The starting design was a 126-residue nanobody directed at an SDR family oxidoreductase from Rhodobacterales. Residues are numbered sequentially along each chain, not by an antibody scheme.

Target: MKCENGRCGFAARRLARRPARPDRSRRAARPGPDPCPGAAGNSLCGAEHGMCRGAGDARLINAILDVASRHGRLDVVHSHAGVQVAGRLDQIDVKQLDLSWRLNVRAPFLAAQAAMRVMAPAGQGSIIVTASNSGVQHDRQMIAYCTTKHAVIAMVRQIAVDFAGAGIRCNALCPGFIDTPFNAGFEHQMGGRRELERYIKQNIPMGRWDRPDEIAEAIVYLASDKSSFMTGHALVIDGAKSL

Starting design: QVQLVESGGGPVEAGGSLRLSCAASGRIRDRTYLAWFRQAPGKEREFLSVLKWGSGSTSIADSVKGRFTMSRDPAKITVYLQMNGLKPEDTAVYYCAADPGGYMMGLDNPEVYDDWGQGTQVTVSS

The nanobody's CDR3 lay along target residues 83–86, hydrogen-bonding backbone to backbone with Q84 and A86 and reaching the helix bearing L99, R102 and L103. CDR2 rested against target F182 and H188, and framework E44 formed a salt bridge with target R59. All structures and outcomes described here are a model's predictions, plausible but untested by experiment.

## Mutant 1: Y103R/D108Y

Binder Y103 packed against target V83, V85, Q96 and L99, while D108 touched target R7 and hydrogen-bonded to the C8 backbone. I would call the pair a heavy loser for predicted binding, and the starting design was kept. The model could not place the mutant reliably. Arginine probably suited that largely hydrophobic patch poorly, although D108Y may have contributed.

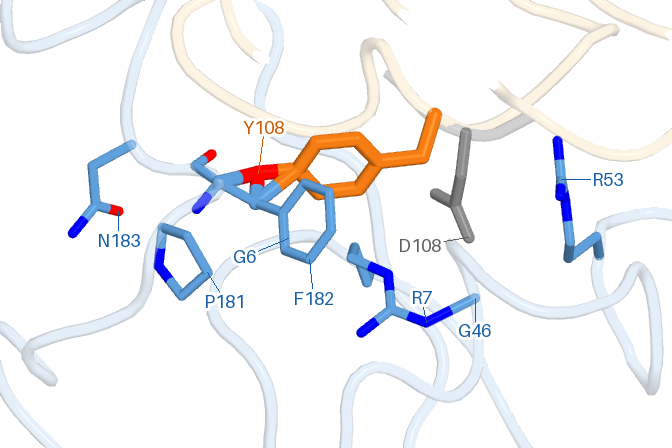
D108Y near target R7, R53 and F182, with the old side chain gray, the new one orange and target residues blue. Here and below, any dashes link polar atoms that lie close in one sampled model; only those that persist from model to model count as bonds in the text.

## Mutant 2: K52F/G102S

Binder K52 lay against target H188, and G102 made the backbone bond to target A86. The outcome was a predicted gain in binding, and both mutations were carried forward. In a shifted pose, F52 covered G185 as well as H188, and S102 kept the bond. A flat ring plausibly fitted the helix surface exposed by glycine better than lysine had.

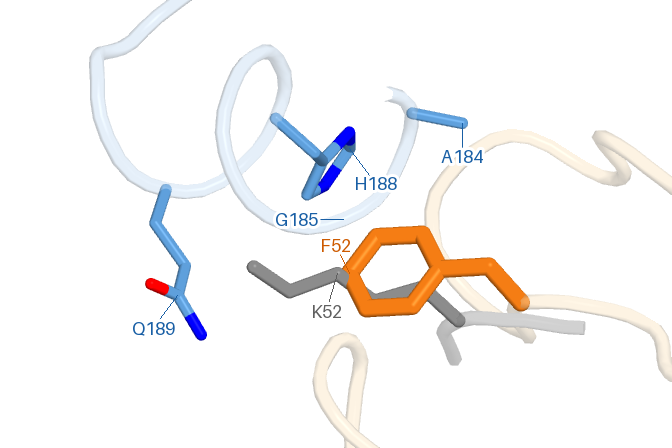
K52F beside target A184, G185 and H188.

## Mutant 3: R31G/E111Y

Binder R31 had no persistent partner, whereas E111 touched target L99 and paired with target R102. Predicted affinity decreased relative to the best design so far. Y111 still reached L99, but the salt bridge was gone, and the binder moved and lost its bond to A86. Those polar losses were the likeliest cause.

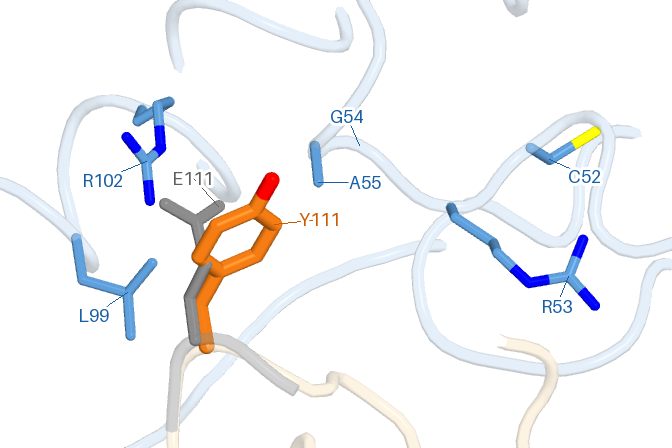
E111Y beside target L99 and R102.

## Mutant 4: M104V/N109W

Binder M104 bonded to the target Q84 backbone and packed against Q84, M142 and F186; N109 only grazed target L103. I would count this pair a predicted winner, and it became the best design so far. As the pose adjusted, V104 retained only the Q84 contacts, while W109 spread across target R53, V83 and L103. The broad indole probably buried surface that asparagine had left open.

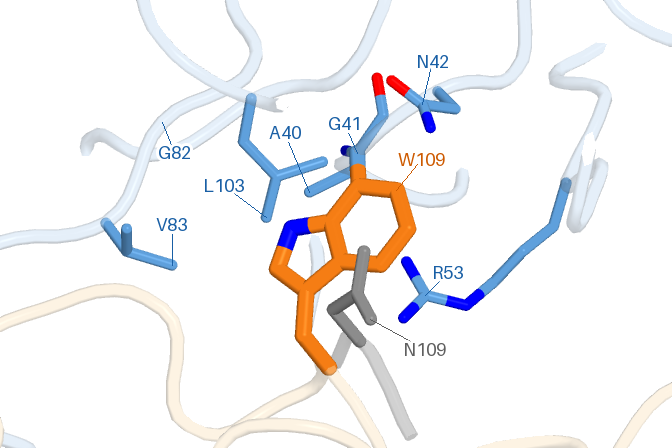
N109W among target R53, V83 and L103.

## Mutant 5: M105V/V112A

Binder M105 packed against target G82, V83, Q84 and Y145 and bonded to the Q84 backbone; V112 brushed target V83 and L99. The outcome was a large predicted loss of binding, with no dependable pose. Short, branched valine may have fitted badly where a longer, flexible chain had lain, though V112A could also have mattered.

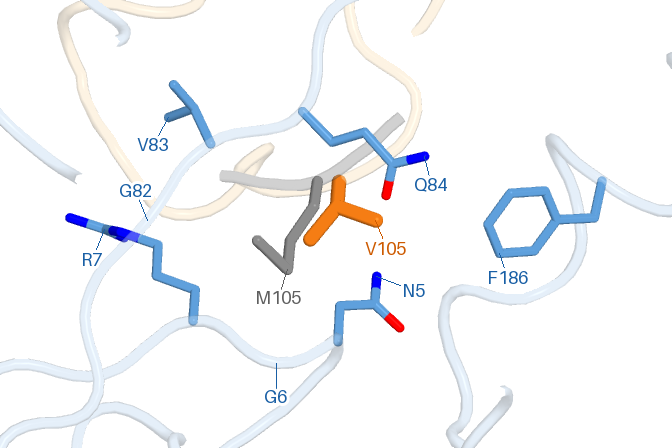
M105V near target G82, V83 and Q84.

## Mutant 6: S59D/D108W

Binder S59 touched target P181, and D108 now held target R53 through a salt bridge and a backbone hydrogen bond. Predicted affinity increased, and both mutations were retained. The binder resettled with D59, Y33 and F52 against target F182, and its D62 no longer sat near the like-charged target E4. W108 merely grazed target G82, so the benefit probably came from the new seating.

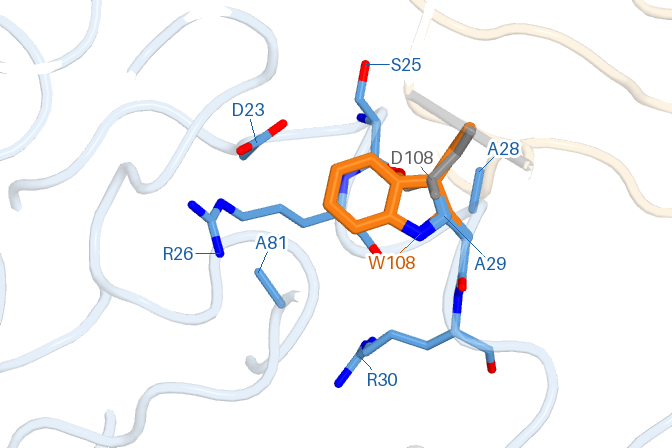
D108W with target R26, A29 and A81.

## Mutant 7: S57Y/D114E

Binder S57 lightly touched target F182 and A184, and D114 formed a salt bridge with target K95. I would call this mutant a predicted loser against the best design so far. Y57 gained packing on target P181 and A184 and a bond to the P181 backbone, but E114 lost K95. Binder Y33, V50 and F52 also left F182 as W108 moved onto it, and the losses apparently outweighed the gains.

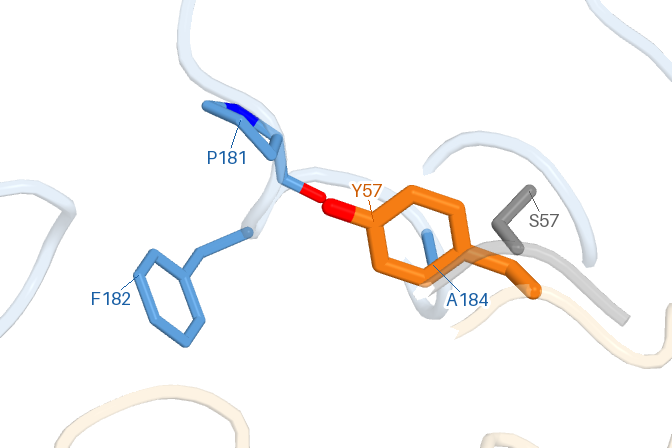
S57Y beside target P181, F182 and A184.

## Mutant 8: Y33E/S57K

Binder Y33 packed on target F182 and bonded to the G185 backbone, while S57 skimmed F182 and A184. The outcome was a predicted loss of binding. K57 paired with target E187, but E33 found no partner, and binder V50 and F52 slid off F182. Exposed salt bridges often yield little, and this one seemingly could not repay the lost packing.

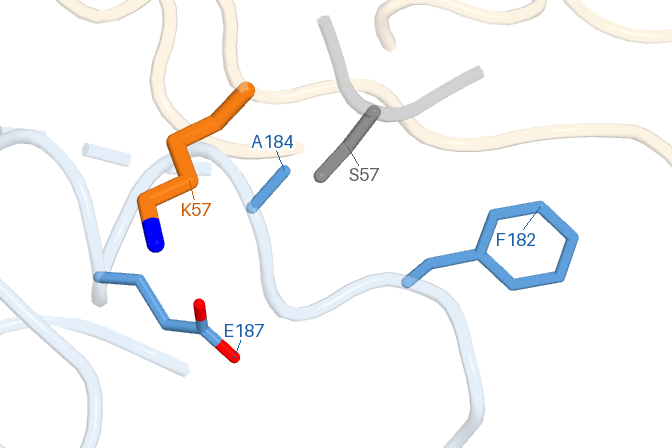
S57K near target F182, A184 and E187.

## Mutant 9: G106S/E111I

Binder G106 sat lightly against target G82 and V83, and E111 contacted target L99 and R102. Predicted affinity fell sharply, and no credible pose emerged. Isoleucine could not pair with arginine, and serine may have crowded the loop or restricted a turn that needed glycine.

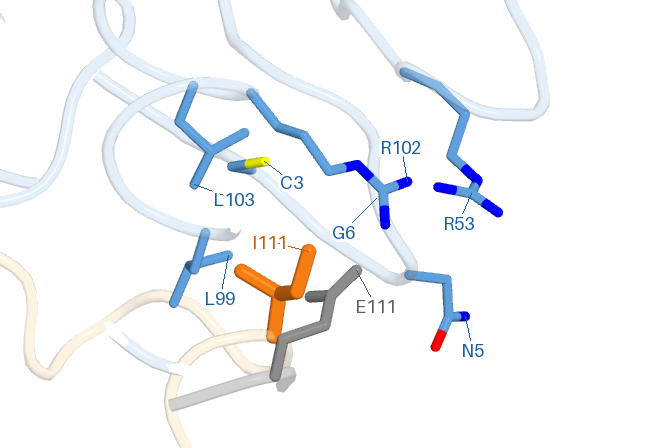
E111I near target L99, R102 and L103.

## Mutant 10: S102G/W109N

Binder S102 made the backbone bond to target A86, and W109 packed against target A81, V83 and L103. I would rate this double reversion a heavy predicted loser. G102 preserved the bond, but N109 only brushed target C52, L99 and L103, and the shifted binder lost some packing on F182. The missing indole was the more obvious suspect.

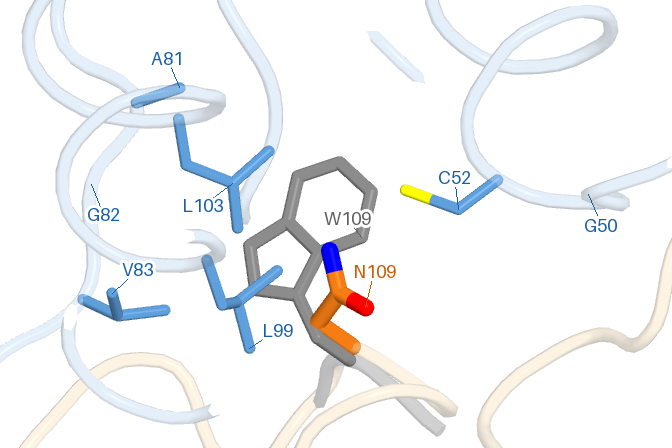
W109N among target A81, V83 and L103.

## Mutant 11: S102L/L107I/P110N/E111L

Binder S102 bonded to target A86, L107 grazed target F182, P110 had no lasting contact, and E111 met target L99 and R102. The outcome was a large predicted loss, leaving the placement uncertain. Removing the charge opposite R102 may again have hurt, but four simultaneous CDR3 mutations obscured the cause.

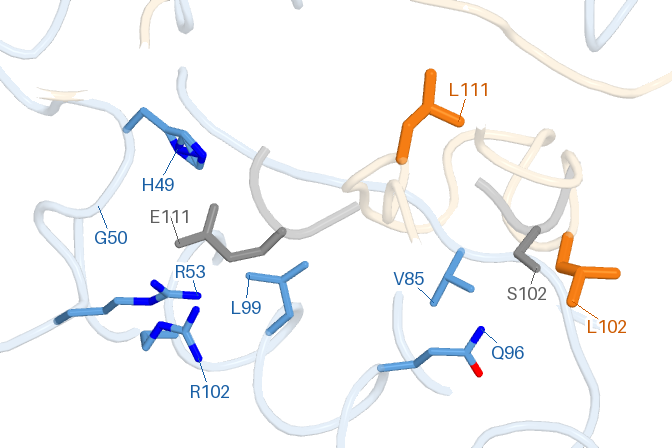
S102L and E111L, laid onto the earlier design's pose, near target Q96, L99 and R102.

## Mutant 12: G106E/P110H

Binder G106 lay just against target G82 and V83, and P110 made no consistent contact. Predicted affinity dropped steeply, and the model settled on no trustworthy pose. Such sparse contacts did not explain the result; glycine and proline may instead have been shaping the loop.

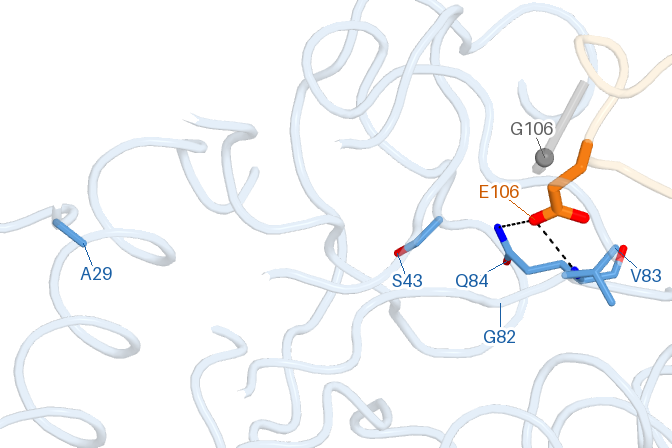
G106E beside target G82, V83 and Q84.

## Mutant 13: W108D/W109N

Binder W108 skimmed target G82, while W109 covered target A81, V83 and L103. I would call the pair a loser for predicted binding. In the altered pose D108 had no partner, N109 scarcely reached L103, and binder F52 left target F182. Together with mutant 10, this pointed to the value of W109, although neither tested it alone.

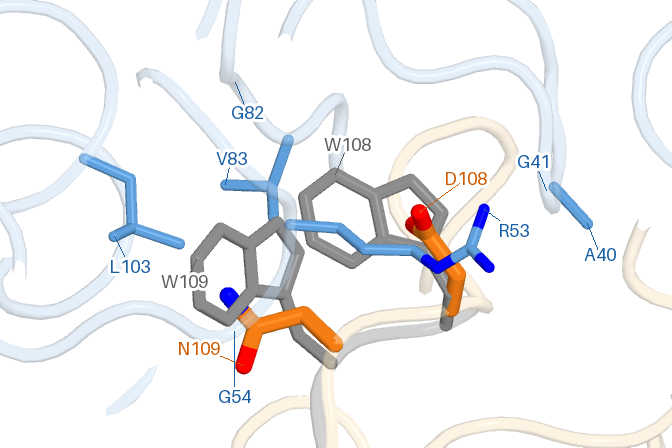
W108D and W109N near target G82, V83 and L103.

## Mutant 14: R31N/Y33A/M105Q/D114W

Binder R31 grazed target H188, Y33 held target F182 and G185, M105 lay along target G82–Q84 and Y145, and D114 paired with target K95. The outcome was a predicted gain in binding, and all four mutations were carried forward.

N31 still grazed H188, and A33 lost contact. Q105 kept the Q84 backbone bond, added one to the F182 backbone and packed on target F186, while W114 lay against target D93 and K95. The shift also let binder D30 and S55 hydrogen-bond to H188. These additions presumably outweighed reduced packing on F182 and V83, but no single mutation could be credited.

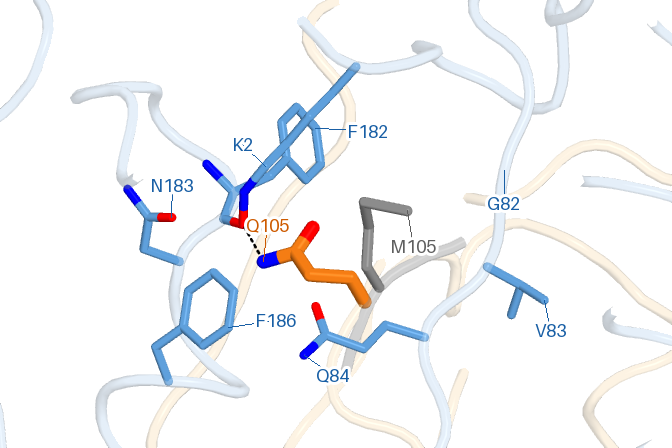
M105Q among target Q84, F182 and F186.

## Mutant 15: D59P/W114F

Binder D59 packed on target F182 and A184 and bonded to the backbone of N183 and A184; W114 rested on target D93 and K95. Predicted affinity fell far below that of the best design so far. P59 kept only F182, F114 lost contact, and the displaced binder gave up its bonds to H188. Proline could not replace aspartate's hydrogen bonds, and the smaller ring at 114 perhaps fell short.

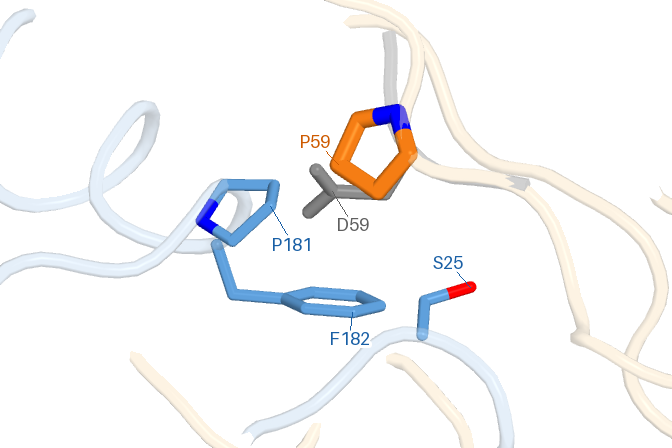
D59P near target P181 and F182, with the old binder laid onto the new pose.

## Mutant 16: F52L/P100A/Y103K/W114Y

Binder F52 covered target A184, G185 and H188, and P100 brushed target Q96. Y103 packed against target V83, V85, Q96 and L99, and W114 against D93 and K95. I would judge the set a heavy predicted loser. L52 lost G185, A100 lost contact, K103 kept only V85, and Y114 held only K95, adding a bond to its backbone. Binder E111 also parted from L99 and R102. As in mutant 1, a cation at 103 probably replaced the ring poorly.

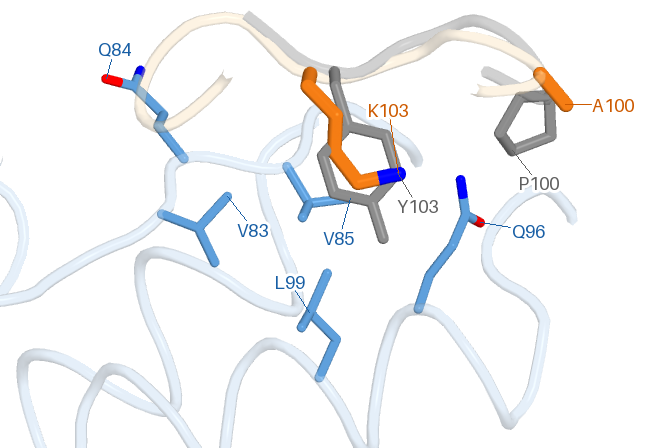
Y103K and P100A near target V83, V85, Q96 and L99.

## What the target wants

Mutant 14 was the best design overall, with a confidently modelled interface and far better predicted binding than the start.

Final design: QVQLVESGGGPVEAGGSLRLSCAASGRIRDNTALAWFRQAPGKEREFLSVLFWGSGSTDIADSVKGRFTMSRDPAKITVYLQMNGLKPEDTAVYYCAADPGSYVQGLWWPEVYWDWGQGTQVTVSS

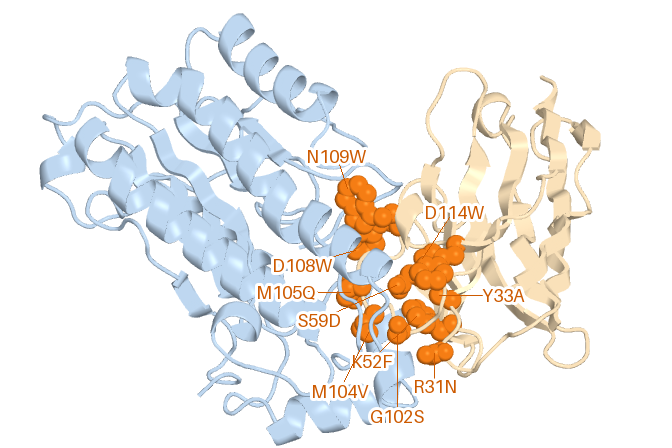
The final complex, with the target pale blue, the binder pale orange and side chains differing from the start as orange spheres.

The predictions favored a CDR3 whose residues 102, 104 and 105 bonded to the backbone of target A86 and Q84, with large aromatics nearby: Y103 on V83, V85 and L99, W109 on A81 and L103, and W114 on D93 and K95. They also favored an acid at binder 111, opposite target R102. Along target 182–188, the preferred binder offered a flat ring at 52 over G185, a small residue at 57, and hydrogen-bonding side chains at 59 and 105 facing the backbone.

The model disfavored mutants that put a positive charge at binder 103, removed E111, shrank W109, placed proline at 59 or replaced G106. Because mutations always came in groups, each of these preferences remains an inference.